The surface this nanobody covers on its target, a thiol reductase thioredoxin from Flavobacteriaceae, is formed by two helices and the loops beside them. It mixes nonpolar side chains, acidic side chains and an exposed stretch of backbone near the C-terminus.

Target sequence: MKSILVTVLFICSSMIFSQEFNKEITLENGKKFLLGKINLDGLNSEPYQAWFQQQHESYDVDETLIKVIKKPLKGHQIKLFLGTWCGDSKREVPRIIKILETANFPMKKLEIVALDRRKGLVKTSPTGEEQGLNIIKVPTIIFFKDGKEVNRIVESPIESLEEDTVQIVSGKPYTPNYATLSKTK

Starting nanobody (VHH): QVQLQESGGGLVQAGGSLRLSCTYSGQFASISPMGWFRQAPGKERETVATIGIGGGGTQYADAVKGRFTISRDNAKDTVYLEMNSLKPEDTAVYYCASLRYSYNGLVPDNWGQGTQVTVSS

Here is the predicted structure of the unmutated complex.
């Protein structure tokens, strides 16, 4: 009896730890969204796979710009904030993922965080990955090098995800969308 | 940072053709979008054409569409403006510029000295 109970508790604890990624919230109207740390398995599951796979497959990556991105990109870490409920995120997130894959970016250096849509919690995560990063729109793609933010793409690219990424990872001055709500250099 | 030098301006008859060149150098020049701008006497400087870092993403002012072609050769560190079917109203000082990315699109960052284009009737 004690051994069986201990085994069940360990199994339940393991299941709780394995739900660290891809937590899903179901609203009272039955709509669902991902919240907190997520990975591509979460984005490739129902109901998110429909928009994720469609946008990912249909995007025509600029291979010429990928050749420019590959080398400088290797030294970066990326934090990607999204809302699976946000049209701009549904458009841009699959596309940036395809760009990173095509550039052979080490995907373990990509942290993906899904943010809340609920009243009073909008654009927050229960584990706080957004804190101190001034996430005012989703998606927000933040590039870090040596632990320091280099720059970010906010909501949508100015020209294209590839062109904007070239500027950022090469260290060229780049002014993201909504920078007028924050200090610019 | 980016240095730009235009050449190829001059006097040409209406209906004629001219090719402007702009050599660029300096930090970030090869990954900067580029543009041609012009300023007629007594008028404000206006965009003529812009080109992306890979040589695509060309955009043209309505007044020059179908007559002007912007192109780029990063191996020669040069951006070109091929001007055909020139009109007297194309008379201006033409400037090459490097551009930067900003929330309002591509904006001029560094300027060349300019080259005069004069189209006689």
């Amino acid at each position: 009896m004690k051994s069986i109970l201990v085994t069940v508790l360990f199994i339940c604890s393991s299941m709780i730890f394995s739900q660290e990624f891809n937590k899903e919230i179901t609203l009272e109207n039955g709509k669902k969204f991902l919240l907190g740390k997520i990975n591509l398995d979460g984005l490739n599951s129902e109901p998110y796979q429909a928009w994720f796979q469609q946008q990912h497959e249909s995007y025509d990556v600029d291979e010429t710009l990928i050749k420019v991105i590959k080398k400088p990109l290797k030294g970066h870490q990326i934090k990607l904030f999204l809302g699976t409920w946000c049209g701009d995120s549904k458009r841009e997130v699959p596309r940036i993922i395809k760009i990173l894959e095509t550039a052979n970016f080490p995907m373990k250096k990509l942290e993906i965080v899904a943010l809340d849509r609920r009243k009073g919690l909008v654009k927050t995560s229960p584990t706080g990955e957004e804190q101190g990063l001034n996430i005012i729109k989703v998606p927000t793609i933040i590039f870090f090098k040596d632990g320091k933010e280099v720059n970010r793409i906010v909501e949508s690219p100015i020209e294209s995800l590839e062109e904007d990424t070239v500027q950022i990872v090469s260290g060229k001055p780049y002014t993201p969308n909504y920078a007028t709500l924050s200090k610019t250099k | 940072q980016v240095q730009l030098q235009e050449s190829g301006g001059g006097l040409v008859q209406a209906g004629g053709s001219l090719r402007l060149s702009c050599t660029y150098s300096g930090q970030f020049a090869s990954i900067s979008p580029m543009g041609w701008f012009r300023q007629a006497p007594g008028k404000e400087r206006e965009t003529v054409a812009t080109i992306g870092i890979g040589g695509g993403g060309t955009q043209y002012a309505d007044a020059v569409k179908g007559r002007f072609t912007i192109s780029r050769d990063n191996a020669k560190d040069t951006v070109y403006l091929e001007m055909n079917s020139l009109k007297p109203e194309d008379t201006a000082v033409y400037y090459c510029a490097s551009l930067r990315y900003s929330y309002n699109g591509l904006v001029p960052d560094n300027w060349g000295q300019g080259t005069q284009v004069t189209v006689s009737s």

All structures and outcomes described here are computed, and none has been measured. Residues are numbered sequentially along each chain, without an antibody numbering scheme.

At the start, the binder's CDR1 sets F28 against target G171, K172 and P173, and I31 against V166 and K172. In CDR2, I53 meets target L65 and V166. From CDR3, Y101 lies across target I158, E159, E163, Q167 and Y174, the backbone of L99 hydrogen-bonds to K172, Y103 touches T180, and L106 rests on E159. Every mutation is in the binder, and each design is made from and compared with the working design, the best one so far.

## Design 1: S32N

With S32N, predicted binding is much weaker. The binder's S32, in CDR1, only grazes target K172, and the asparagine variant cannot be placed reliably on the target. So light a contact does not explain the size of the loss. A small residue may be needed here to maintain the shape of the loop.

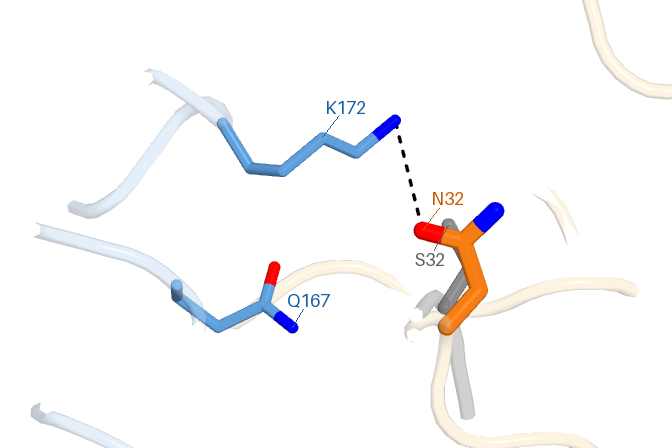
S32N near target Q167 and K172, with the old side chain in gray, the new one in orange and target residues in blue. These views use one predicted model apiece and draw its polar contacts as dashes; the discussion ignores those that don't recur across predictions.

## Design 2: I31S + L106F

The predicted effect of I31S + L106F is strongly negative. Binder I31 lies against target V166 and K172 and makes a backbone hydrogen bond to Q167, while L106 leans on E159. Serine removes most of a nonpolar side chain, and phenylalanine puts a bulky ring beside an acid. The resulting pose is uncertain, and this design cannot separate the two mutations.

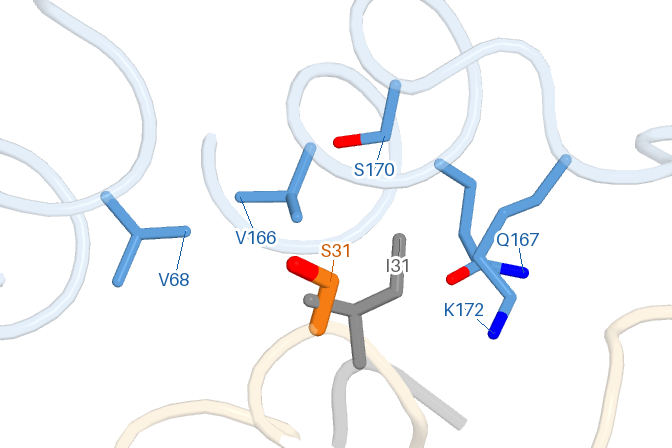
I31S with target V68, V166, Q167, S170 and K172.

## Design 3: Y101A

Y101A lowers predicted affinity. This CDR3 tyrosine covers target I158, E159, E163, Q167 and Y174, hydrogen-bonds to E163, and pairs its backbone with that of T175. Alanine could in principle keep the backbone bond, but it has neither ring nor hydroxyl. No dependable pose emerges, which suggests that the side chain helps seat the loop.

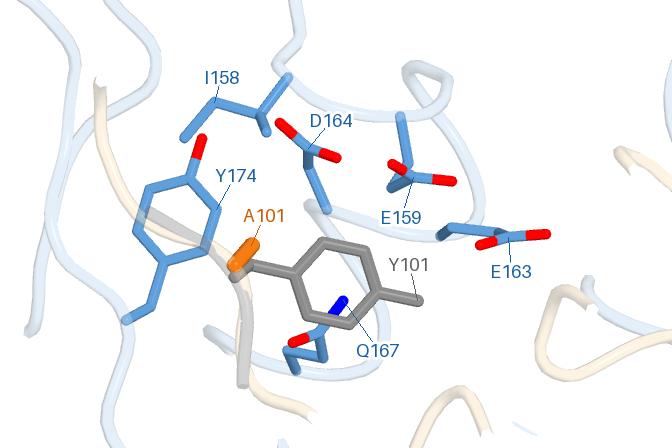
Y101A with target I158, E159, E163, D164, Q167 and Y174.

## Design 4: S32E + Y101M

Predicted binding is weaker for S32E + Y101M, and the binding geometry is unresolved. Glutamate might seem a suitable partner for target K172, which S32 brushes, but there is no evidence of a salt bridge. Methionine offers nonpolar bulk in place of Y101, without a flat ring or a hydroxyl for target E163. Either mutation could be responsible.

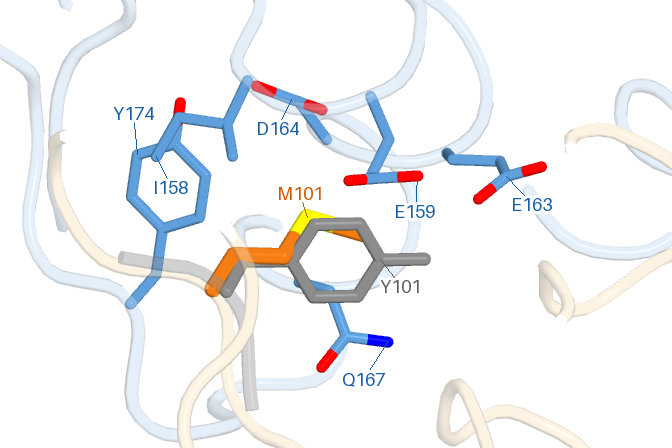
Y101M, one of the two mutations, with target I158, E159, E163, D164, Q167 and Y174.

## Design 5: G54S + G56R

G54S + G56R gives higher predicted affinity. Both glycines are in CDR2, where G54 only skims target L65 and G56 has no consistent partner. The new S54 sits against L65 and hydrogen-bonds to target D62, and R56 comes just within reach of the same aspartate. Elsewhere, binder L106 loses its contact with E159.

The gain plausibly comes from adding side chains where the loop had none, with a positive charge near an acid, though neither mutation can be credited alone. Both are carried into the working design.

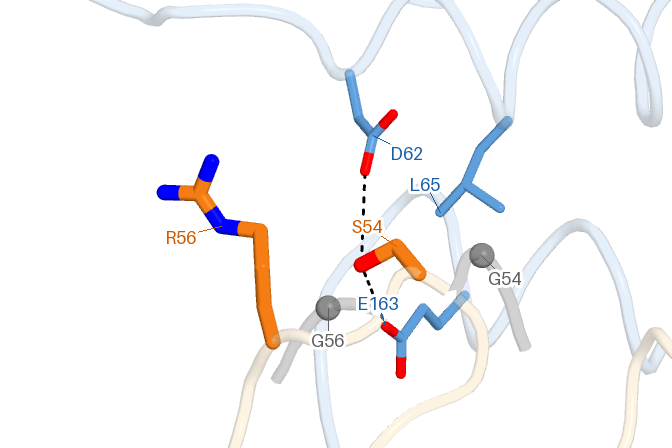
G54S + G56R with target D62, L65 and E163.

## Design 6: I53Y

For I53Y, predicted affinity is far lower. In the working design, this CDR2 isoleucine fits against target L65, E163 and V166, bridging the two helices. A compact aliphatic side chain suits the leucine and valine there. Tyrosine is longer and rigid, with a polar tip, and probably fits the space poorly, although its placement is too uncertain to show a clash.

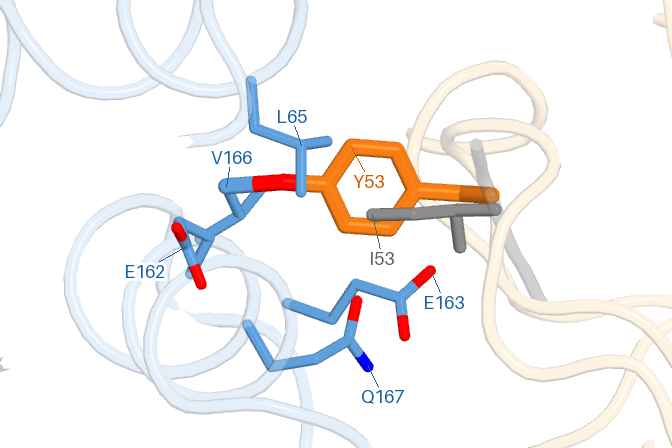
I53Y with target L65, E162, E163, V166 and Q167.

## Design 7: Y103W

Y103W has a negative predicted effect. The binder's Y103, in CDR3, now lies along target T175 and N177 and shares a backbone hydrogen bond with T175. Tryptophan remains aromatic, yet the variant has no well-defined pose. Its wider ring may be hard to accommodate against this polar loop while keeping the backbones aligned.

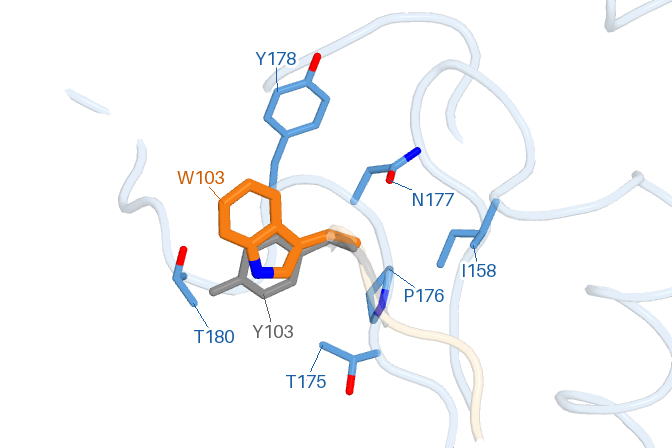
Y103W with target I158, T175, P176, N177, Y178 and T180.

## Design 8: I53E

Predicted binding becomes much weaker with I53E, and no trustworthy pose is found. A carboxylate is a poor substitute for isoleucine against target L65 and V166, and it could also be repelled by E163. Together with the tyrosine result, this suggests that position 53 needs a side chain that is both compact and nonpolar.

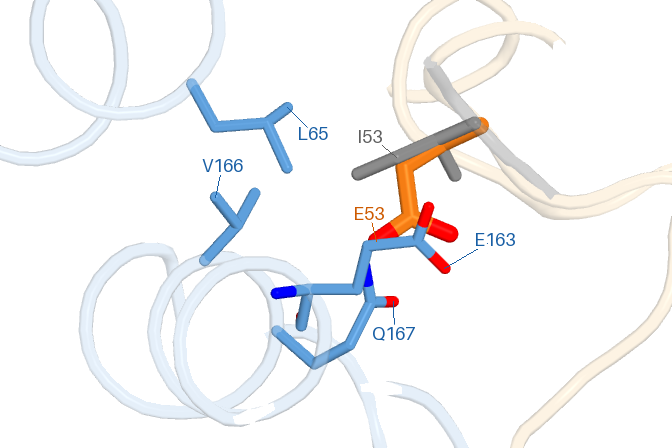
I53E laid onto the earlier design's pose, with target L65, E163, V166 and Q167.

## Design 9: I31Q

I31Q brings a large drop in predicted affinity. The hydrogen bond from binder I31 to target Q167 uses the backbone, so glutamine could in principle retain it. What it replaces is the branched hydrocarbon resting on V166 and K172. The variant does not settle into a clear pose, perhaps because a flexible amide covers that surface poorly.

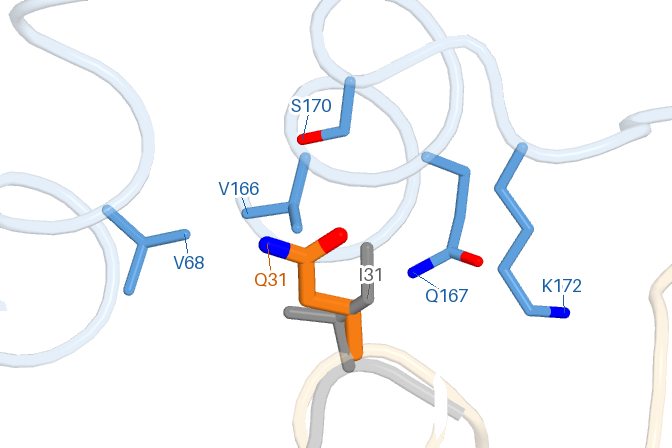
I31Q laid onto the earlier design's pose, with target V68, V166, Q167, S170 and K172.

## Design 10: I31R

The predicted effect of I31R is also strongly negative. Arginine exchanges the isoleucine's close fit to target V166 for a long chain whose positive charge could end up near K172. With the pose undetermined, repulsion is only a possibility. The neutral glutamine fared similarly, so loss of the isoleucine's fit is the simpler explanation.

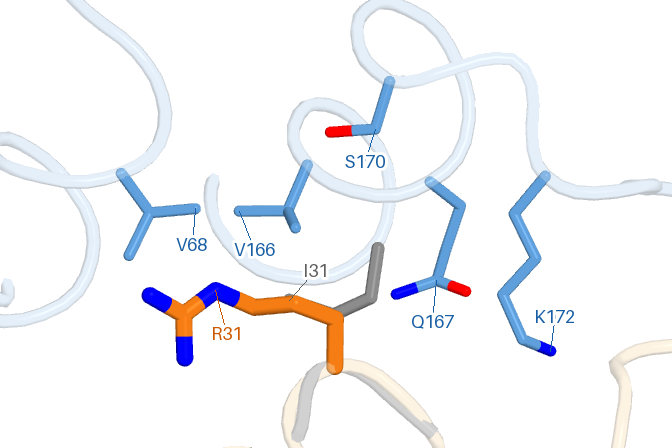
I31R laid onto the earlier design's pose, with target V68, V166, Q167, S170 and K172.

## Design 11: Y101W

Y101W makes predicted binding much weaker. Tryptophan supplies plenty of aromatic surface for target I158 and Y174, but its outline differs from tyrosine's and it lacks the hydroxyl suited to E163. Its contacts cannot be assigned with confidence. Considered alongside alanine and methionine, it suggests that the site selects for tyrosine's particular shape and hydrogen bonding.

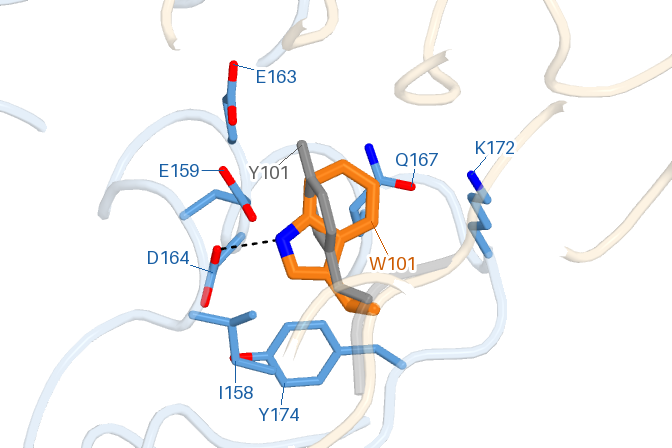
Y101W with target I158, E159, E163, D164, Q167, K172 and Y174.

## Design 12: S32K

With S32K, predicted affinity is much lower and the pose is again unreliable. Lysine would bring a like charge toward target K172, which the serine scarcely meets. Charge cannot be the whole account, since neutral asparagine also lost ground, as did the design containing glutamate. All are larger than serine, so limited room is a reasonable inference.

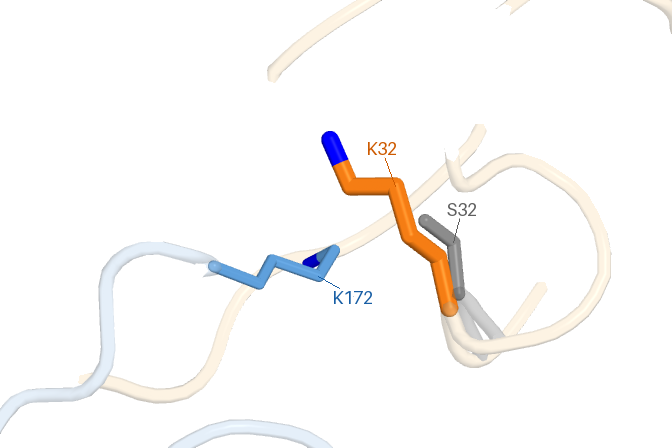
S32K laid onto the earlier design's pose, with target K172.

## Design 13: I31D + P33Y

I31D + P33Y has a large negative predicted effect. Aspartate could in principle pair with target K172, but it gives up the isoleucine's nonpolar contact with V166. Binder P33 has no persistent target contact, though its ring may restrain CDR1 in a way tyrosine cannot. The variant lacks a dependable pose, and the loss cannot be divided between the mutations.

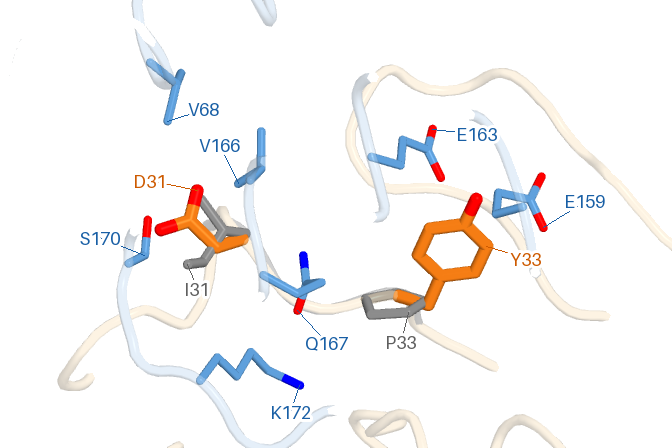
I31D + P33Y laid onto the earlier design's pose, with target V68, E159, E163, V166, Q167, S170 and K172.

## Design 14: F28N

Predicted binding is far weaker after F28N. In the working design, this CDR1 phenylalanine lies over target G171 and K172. Glycine leaves the backbone accessible to a flat ring, and lysine offers a hydrocarbon stem. The small, polar asparagine probably covers neither well, and the binder's position on the target becomes uncertain.

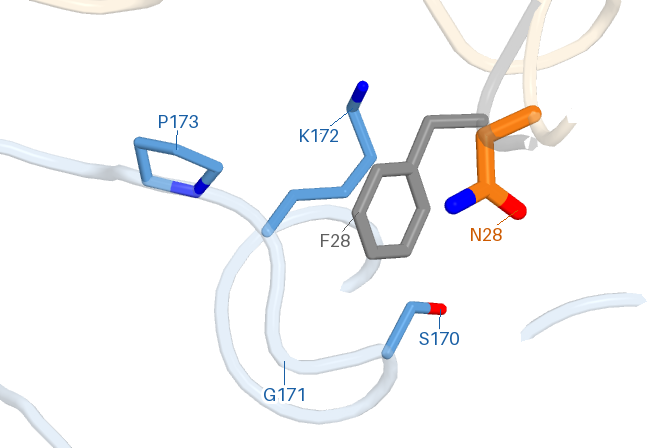
F28N with target S170, G171, K172 and P173.

## Design 15: I31L + L99Y

I31L + L99Y leads to lower predicted affinity, with no clear binding geometry. Leucine keeps the size and nonpolar character of I31 but branches at a different carbon, which could alter the fit to target V166 and K172. In CDR3, L99 binds K172 through its backbone, and a bulkier tyrosine might shift that bond. Because they change together, the effect of leucine alone at position 31 remains open.

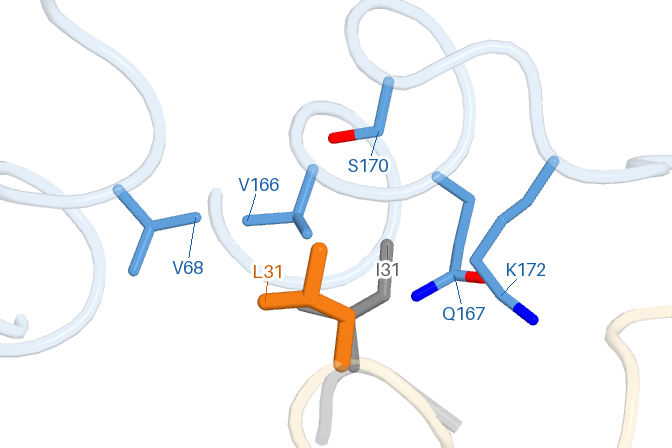
I31L, one of the two mutations, with target V68, V166, Q167, S170 and K172.

## Design 16: I31G

For I31G, the predicted effect is strongly negative. Glycine removes the side chain that meets target V166 and K172, and it may loosen the backbone that bonds to Q167. No convincing pose remains. Since glycine adds neither bulk nor charge, the result supports the idea that isoleucine makes a useful contribution of its own.

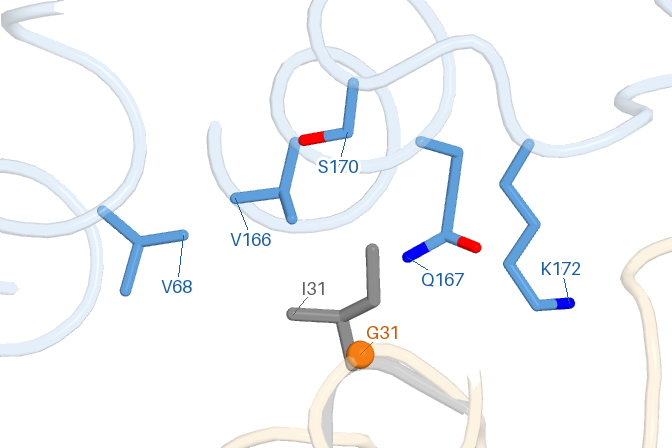
I31G laid onto the earlier design's pose, with target V68, V166, Q167, S170 and K172.

## Design 17: S54L

S54L makes predicted binding much stronger. The CDR2 serine touches target L65 and hydrogen-bonds to D62. Leucine gives up that bond and nestles against both T64 and L65, extending the nonpolar contact begun by neighboring I53. Binder R100 also gains a hydrogen bond to target T175.

Covering more of the helix is probably worth more than the serine's hydrogen bond, which water could readily replace. L54 joins R56 in the working design.

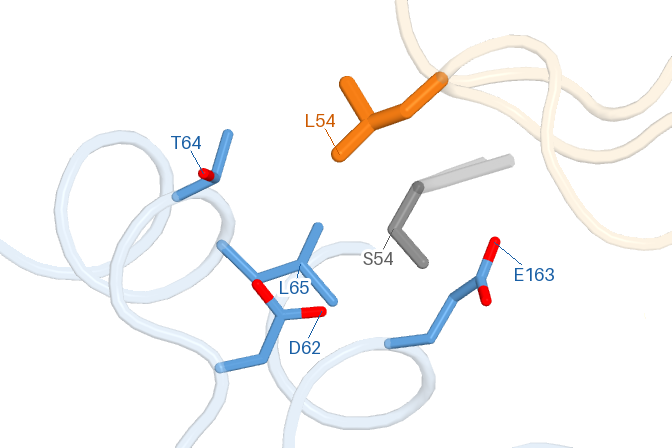
S54L with target D62, T64, L65 and E163.

## Design 18: L106R

Predicted affinity is higher with L106R. The binder's L106, in CDR3, has no lasting target contact in the working design, whereas arginine forms a salt bridge with target E159. Its length and positive charge suit this acidic edge of the site, which likely accounts for the gain. The mutation is kept.

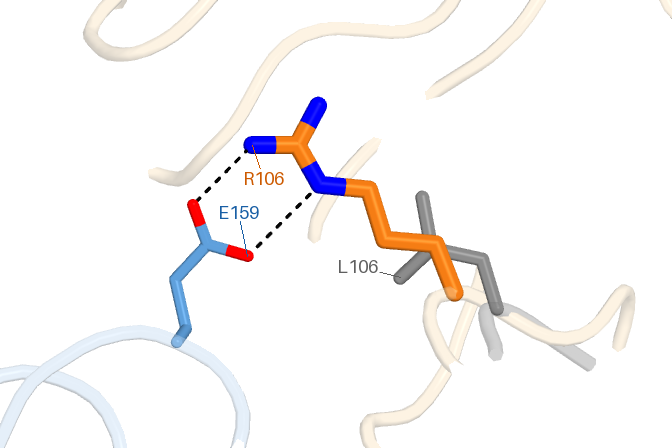
L106R with target E159.

## The final design

Design 18 is the best overall. It differs from the start by G54L + G56R + L106R, and its predicted binding is much stronger. The interface is confidently modelled, with R56 now forming a salt bridge to target D62. The R100 hydrogen bond seen in design 17 is not among its contacts.

Final nanobody: QVQLQESGGGLVQAGGSLRLSCTYSGQFASISPMGWFRQAPGKERETVATIGILGRGTQYADAVKGRFTISRDNAKDTVYLEMNSLKPEDTAVYYCASLRYSYNGRVPDNWGQGTQVTVSS

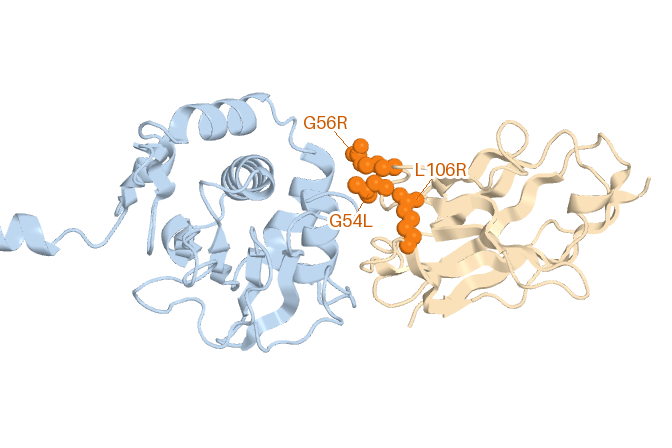
The whole final complex, with the target in pale blue, the binder in pale orange and the side chains that differ from the start as orange spheres.

## What this target wants from a binder

The predictions favor aliphatic side chains over the helices: binder I31 against target V166 and K172, I53 against L65 and V166, and L54 against T64 and L65. They favor aromatic residues beside these, with F28 over target G171 and K172, Y101 spanning I158 to Y174 while hydrogen-bonding to E163, and Y103 along T175 and T180. Backbone hydrogen bonds complete the fit, from binder I31 to target Q167, from L99 to K172, and from Y101 and Y103 to T175.

At the acidic edges, the predictions favor arginine, with binder R106 facing target E159 and R56 facing D62, although R56 was never tested alone. The gains all come from positions that initially made little contact, but S32 shows that such positions are not always free to change.

The predictions argue against enlarging binder S32, putting polar or charged residues or glycine at position 31, placing a large ring or an acid at 53, and replacing F28 with a small polar residue. They also favor keeping tyrosine at 101 and 103, where even tryptophan lowers predicted affinity.